User: The target is the HicB protein from Desulfovibrionaceae.

Target sequence: MNIMKYKDFIGEFEYDAEGRCFHGRVVNIRDTVTFEGASVPELEQALADSVEDYLEFCRDLGREPDKPFSGKFNIRLTPQNHRLVATAAKAVGKSLNAFASEALEREARALLG

Starting binder sequence: GLLTVDEFIEFLREVLKRRKGSSRQLKVLIEFEDGEERIVLVKTERQLEDVREALDKPKVRVISLR

Model: Every verdict on binding here is a prediction, with structures and outcomes alike computed rather than measured.

User: What does E37K do in the binder's second strand?

Model: It is predicted to be neutral, so the starting design remains the baseline. Glutamate and lysine both only graze target Arg63, which may be why reversing the charge matters little.

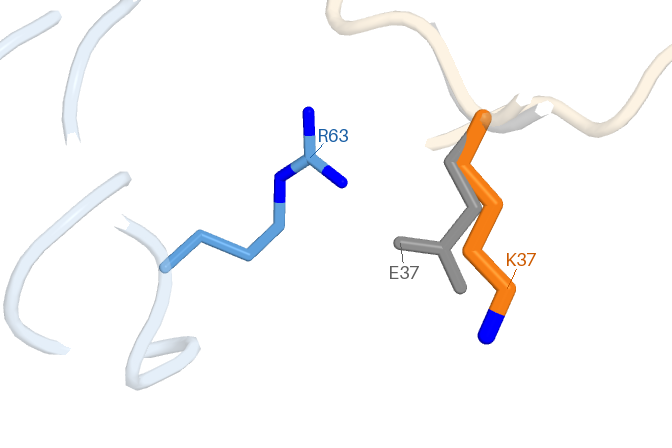
E37K beside target Arg63, with the old side chain gray, the new one orange and target residues blue. Dashes in these pictures mark polar contacts in a single prediction; the text goes by what most predictions agree on, which may be fewer bonds.

User: And D50P, in the second helix?

Model: The variant ranks about the same and is not kept. Binder Asp50 lightly brushes target His23, Gly24, Arg25 and Thr34, while proline brushes only Arg25. Those marginal contacts appear dispensable.

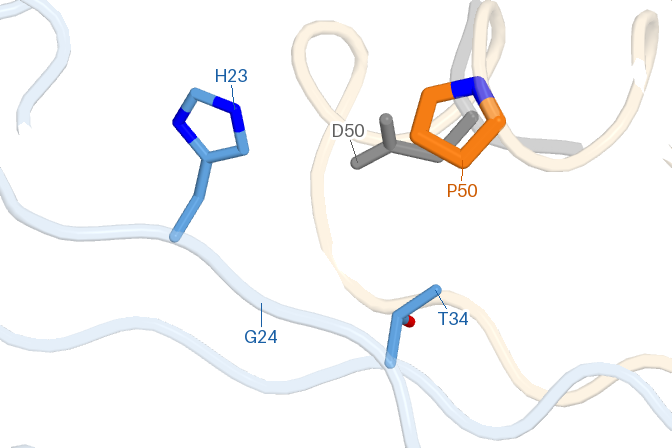
D50P with target His23, Gly24 and Thr34.

User: What about I39V in the second strand?

Model: The predicted effect is neutral, and isoleucine stays. Valine preserves the backbone hydrogen bonds to target Asp31 and Thr32 and still rests against Asp31, Tyr54, Phe57 and Arg63. Being a carbon shorter, it no longer reaches target Leu61, apparently at little cost.

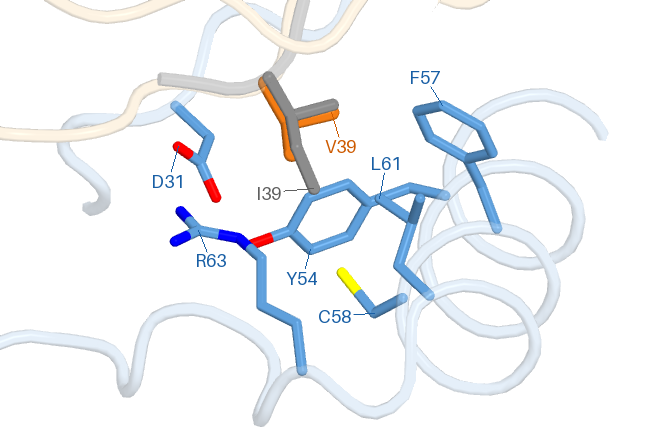
I39V among target Asp31, Tyr54, Phe57, Cys58, Leu61 and Arg63.

User: How does S23P/Q25N/R66Q fare?

Model: It ranks better and becomes the baseline. In the binder's loop, position 23 has no lasting target contact as either residue, and Asn25 keeps glutamine's hydrogen bonds to target Ser50 and Asp53. In the third strand, Gln66 stays against target Phe57 but gives up arginine's salt bridge to Asp60. Proline may stiffen the loop, but the contacts do not explain the gain, and no single edit can be credited.

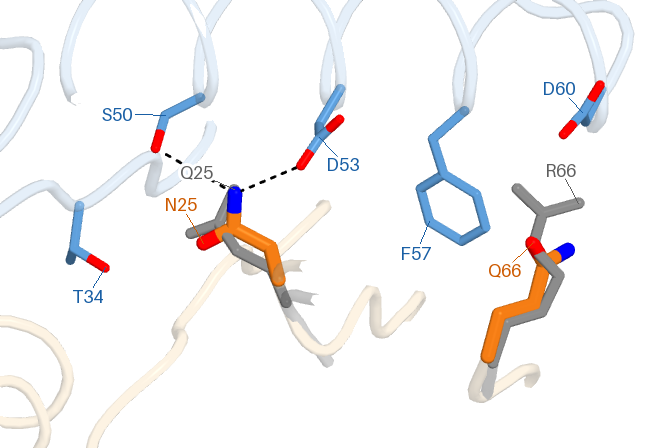
Q25N/R66Q with target Thr34, Ser50, Asp53, Phe57 and Asp60.

User: What happens with K27L in the first strand?

Model: The ranking is essentially unchanged, so lysine stays. Leucine lies against target Phe57 as lysine does and also meets Asp53, while binder Asn25 loses its hydrogen bond to target Ser50. A positive charge seems optional here.

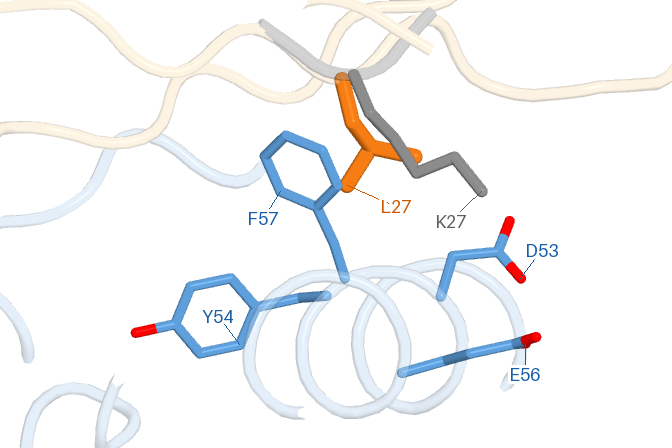
K27L with target Asp53, Tyr54, Glu56 and Phe57.

User: And V40E in the second strand?

Model: This variant is a poorer predicted binder and is dropped. Glutamate replaces valine's packing against target Thr32 with a hydrogen bond, and neighboring binder Leu41 loses its backbone pairing with target Thr34. Valine favors strand geometry, so the new polar contact may come at the expense of the pairing between the two proteins' strands.

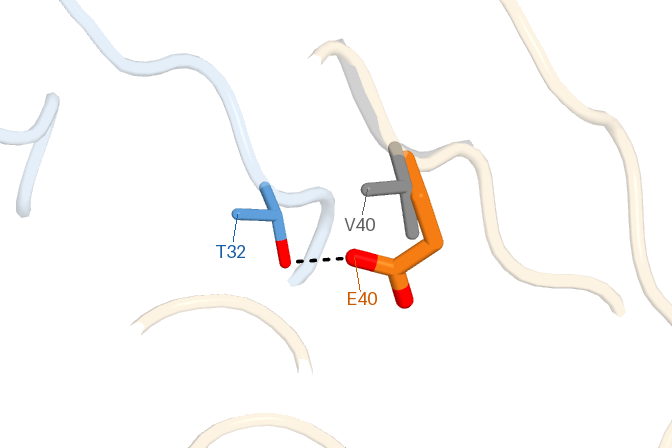
V40E beside target Thr32.

User: What does E37V do?

Model: It is predicted to be neutral and is not carried forward. Glutamate's glancing contact with target Arg63 gives way to a backbone hydrogen bond, with no evident benefit.

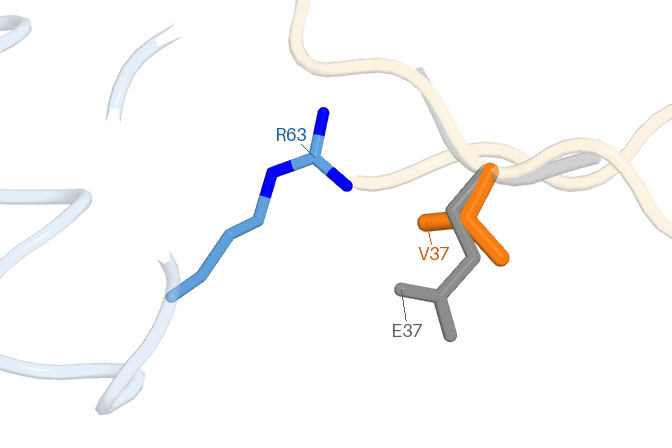
E37V beside target Arg63.

User: How about K27E?

Model: The predicted effect is negative, so the baseline stands. Glutamate still lies against target Phe57, but it puts a negative charge close to target Asp53. Since uncharged leucine is tolerated, repulsion is a likelier cause than the loss of lysine's charge.

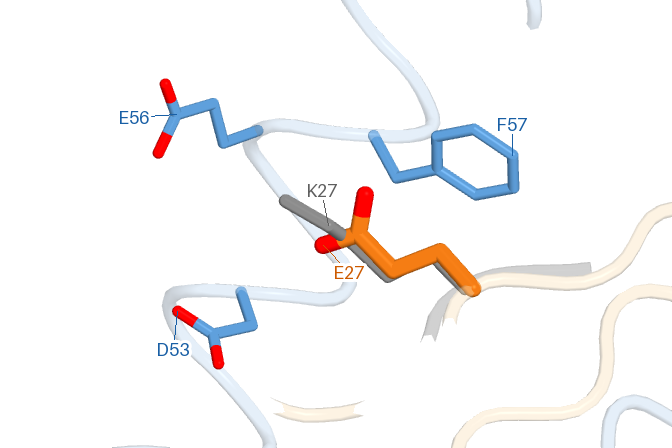
K27E with target Asp53, Glu56 and Phe57.

User: What about E36R/I39L/L41M, all in the second strand?

Model: It ranks far worse and is discarded. Binder position 36 loses its faint contact with target Arg30, Leu39 keeps isoleucine's partners, and Met41 adds target Val33 to leucine's. Elsewhere, binder Asn25 loses its hydrogen bond to target Ser50, and binder Leu29 parts from target Leu61. The reshaped side chains may fit poorly between the target's strand and helix, but the contacts explain neither the size of the drop nor which edit causes it.

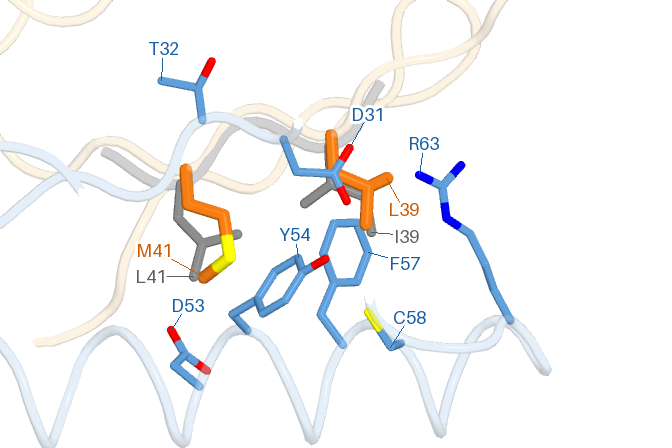
I39L/L41M with target Asp31, Thr32, Asp53, Tyr54, Phe57, Cys58 and Arg63.

User: And V28H in the first strand?

Model: It is predicted to be deleterious, and valine stays. Both residues only skim target Phe57, so the contacts offer no clear reason. Histidine might suit the binder's own fold less well.

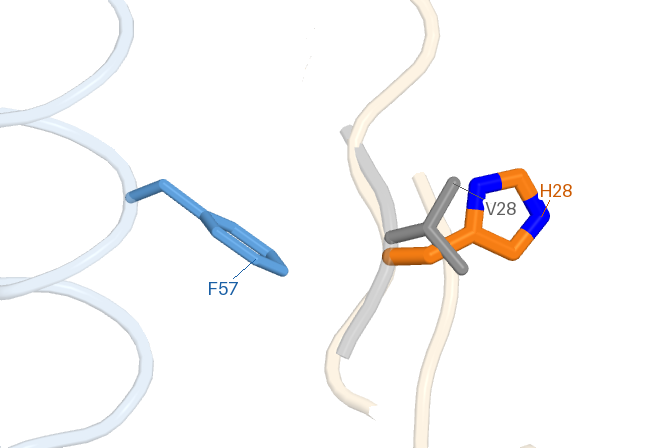
V28H beside target Phe57.

User: How does E37F compare?

Model: It ranks level with the baseline and is not adopted. The ring makes as little contact with target Arg63 as glutamate does. With lysine and valine also neutral, this position looks permissive.

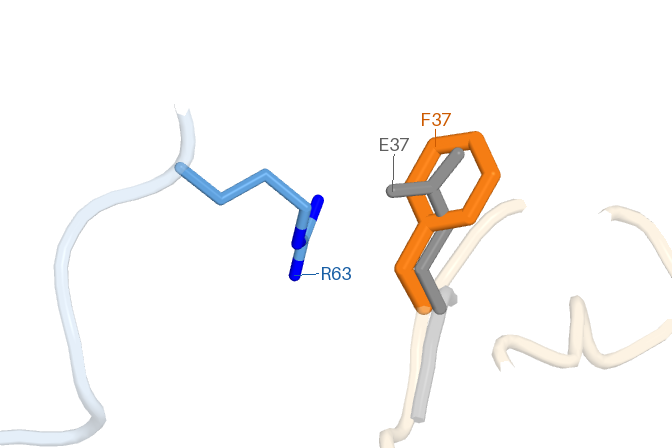
E37F beside target Arg63.

User: What does N25T do in the loop?

Model: The variant ranks worse, so asparagine stays. Threonine keeps the hydrogen bond to target Asp53 but loses the one to Ser50. It may be too short to bridge them as asparagine and glutamine do, although K27L loses the same bond without penalty, so that is probably only part of the reason.

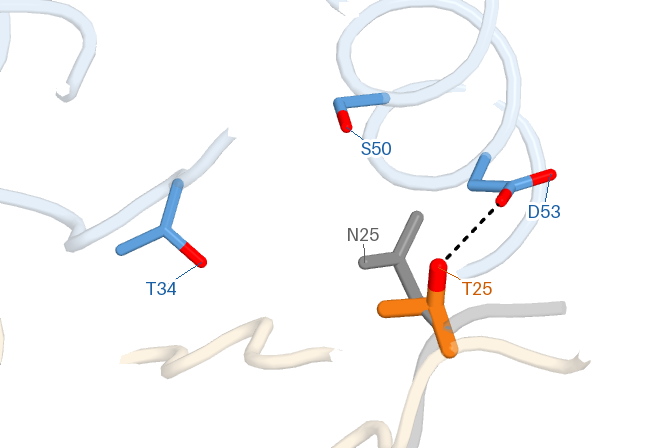
N25T with target Thr34, Ser50 and Asp53.

User: And D50H?

Model: It gives a poorer predicted binder and is set aside. In this baseline, binder Asp50 hydrogen-bonds to target His23, despite lying near the like-charged Glu14. Histidine instead settles against target Thr32 and Thr34, and binder Ala54 loses contact with target Arg25. Given that proline is tolerated in the starting design, added bulk is a more plausible cause than the missing aspartate.

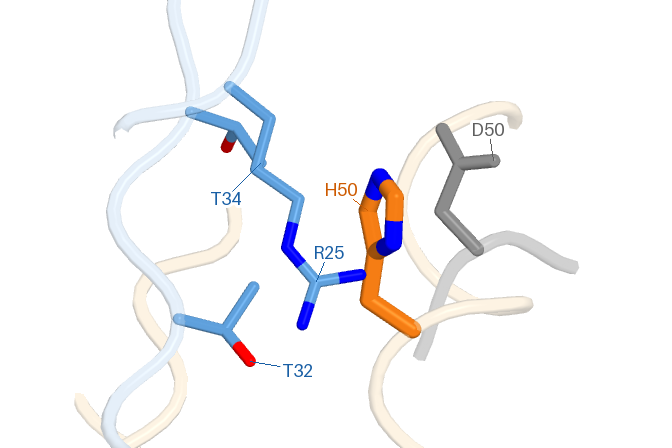
D50H, with the old binder laid onto the new pose, beside target Arg25, Thr32 and Thr34.

User: What about Q47I in the second helix?

Model: The predicted effect is neutral, leaving the baseline as it is. Glutamine hydrogen-bonds to target Thr34 and lies along Thr34, Phe35 and Glu36. Isoleucine contacts target His23 and Thr34 without that bond, suggesting that nonpolar packing can substitute for it.

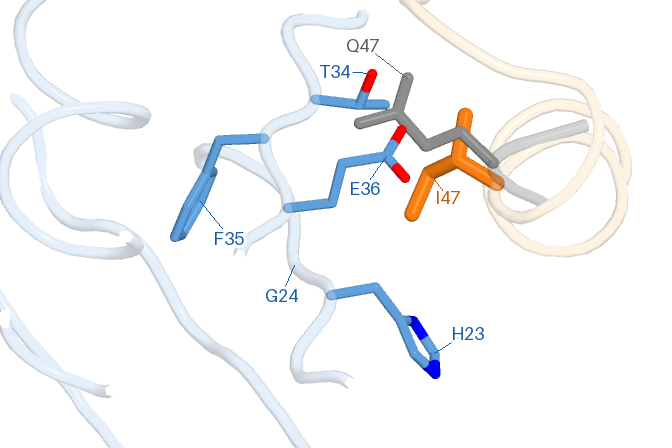
Q47I with target His23, Gly24, Thr34, Phe35 and Glu36.

User: How does K27H fare?

Model: It ranks about the same and is not kept. Histidine retains the contact with target Phe57 and adds a hydrogen bond to Asp53. Losses elsewhere may offset this, as binder Leu29 leaves target Leu61 and binder Gln66 leaves target Phe57.

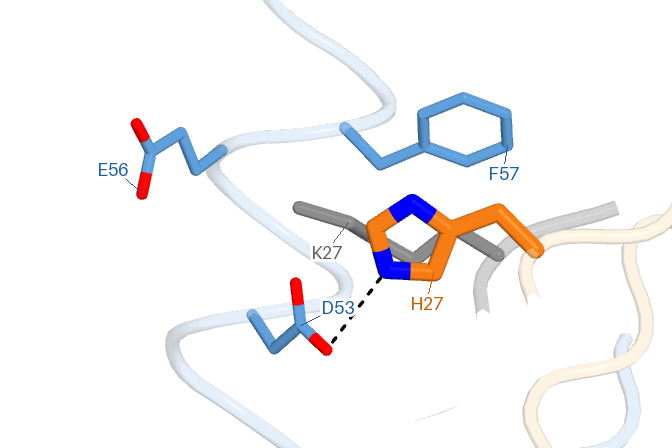
K27H with target Asp53, Glu56 and Phe57.

User: What does L41V do?

Model: This variant is a better predicted binder and becomes the baseline. Valine keeps the backbone pairing with target Thr32 and Thr34, while the side-chain contacts shift from target Asp53 and Tyr54 to Val33, Ser50 and Tyr54. Target Asp53 now forms a salt bridge with binder Arg24 and sits against binder Asn25 and Lys27. A compact, strand-favoring residue plausibly lets the binder's loop settle closer to the target's helix.

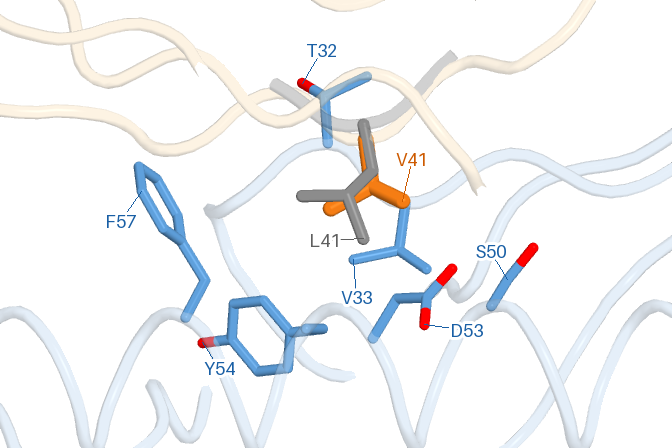
L41V with target Thr32, Val33, Ser50, Asp53, Tyr54 and Phe57.

User: And R38L/R46K/L55R?

Model: The combination is predicted to be deleterious and is dropped. In the binder's second strand, Leu38 still meets target Asp31 but lacks arginine's hydrogen bond to the Arg30 backbone. In the second helix, Lys46 forms a salt bridge with target Asp16 instead of Glu36 and touches His23. Binder loop position 55 loses its slight contact with target Thr32. The lost polar links could matter, but the edits' effects cannot be separated.

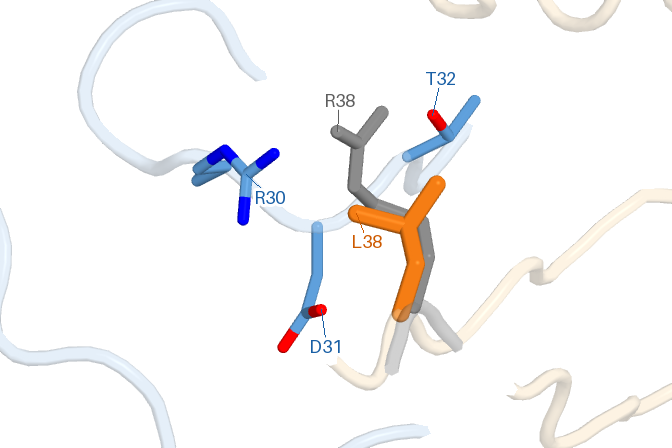
R38L with target Arg30, Asp31 and Thr32.

User: How about Q47L?

Model: The predicted effect is positive, and this becomes the baseline. Leucine gives up glutamine's hydrogen bond to target Thr34 but covers Phe35 as well as Thr34 and Glu36. Isoleucine is neutral here, so shape may matter beyond hydrophobicity, and leucine generally suits helices better. The two are judged against different baselines, however.

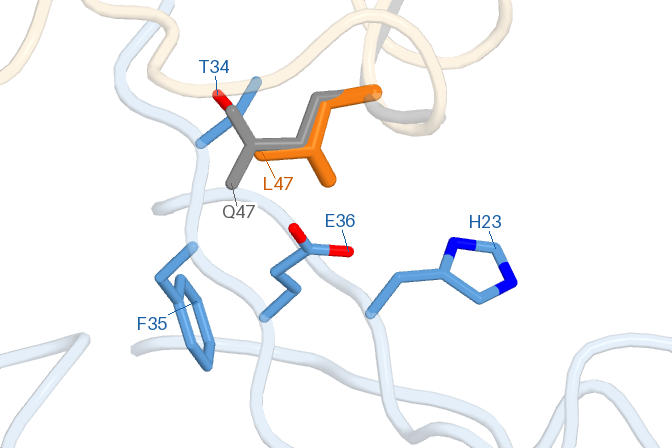
Q47L with target His23, Thr34, Phe35 and Glu36.

User: What happens with R24M/R38W/V51I?

Model: It ranks worse and is not adopted. In the binder's loop, Met24 loses arginine's salt bridges to target Asp53 and Glu56, and Asn25 loosens its hold on Asp53. Binder Trp38 keeps arginine's contacts, adding packing against target Arg30 and a hydrogen bond to Thr32. Binder helix position 51 stays at the fringe of target Thr32 and Thr34. The lost charge pairing is a plausible cause, though no variant isolates it.

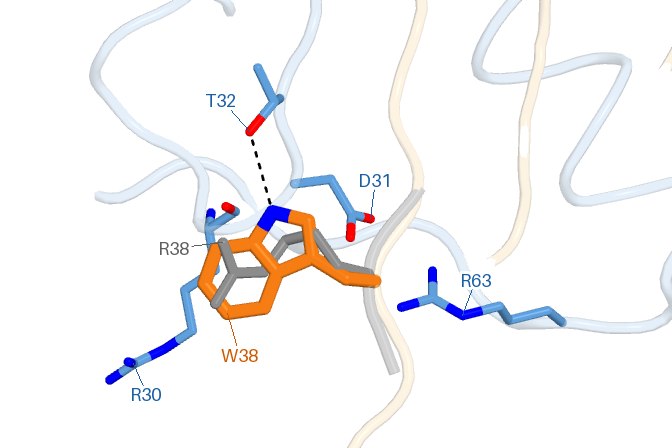
R38W with target Arg30, Asp31, Thr32 and Arg63.

User: Which design ranks best overall?

Model: The one carrying S23P/Q25N/L41V/Q47L/R66Q. It ranks far better than the start, and its interface is predicted with confidence.

Its sequence is: GLLTVDEFIEFLREVLKRRKGSPRNLKVLIEFEDGEERIVVVKTERLLEDVREALDKPKVRVISLQ

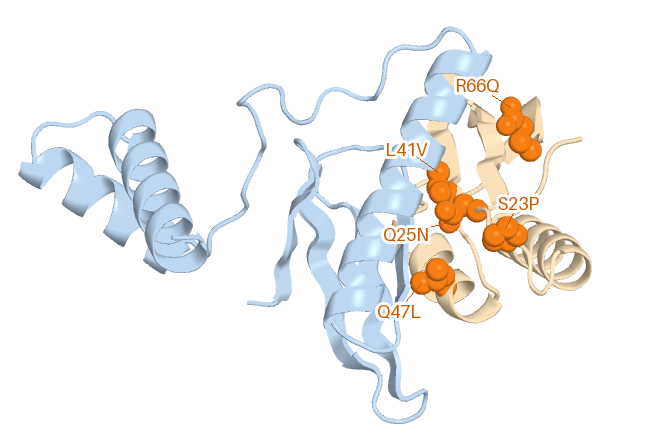
The whole final complex, with the target pale blue, the binder pale orange and side chains that differ from the start as orange spheres.

User: What does this target want from a binder?

Model: The predictions favor a strand that pairs with the backbone of target Thr32 and Thr34 through binder positions 39 and 41. Beta-branched, nonpolar side chains suit it: isoleucine or valine at 39 against target Tyr54 and Phe57, valine at 40 over target Thr32, and valine at 41 against target Val33, Ser50 and Tyr54.

Along the target's helix, the favored design has binder Arg24 facing the acidic Asp53 and Glu56, binder Asn25 bridging Ser50 and Asp53, and binder Leu29 covering Phe57 and Leu61. Lysine, leucine and histidine all serve at binder position 27. Over the target's sheet, the predictions favor leucine at binder position 47, with binder Thr44 and Arg46 engaging target Glu36. Binder position 37 tolerates varied chemistry.

In the binder, the predictions argue against glutamate at 27 or 40, histidine at 28 or 50, and threonine at 25. With less certainty about the individual edits, they also disfavor E36R/I39L/L41M and the combinations that replace Arg24, Arg38 or Arg46.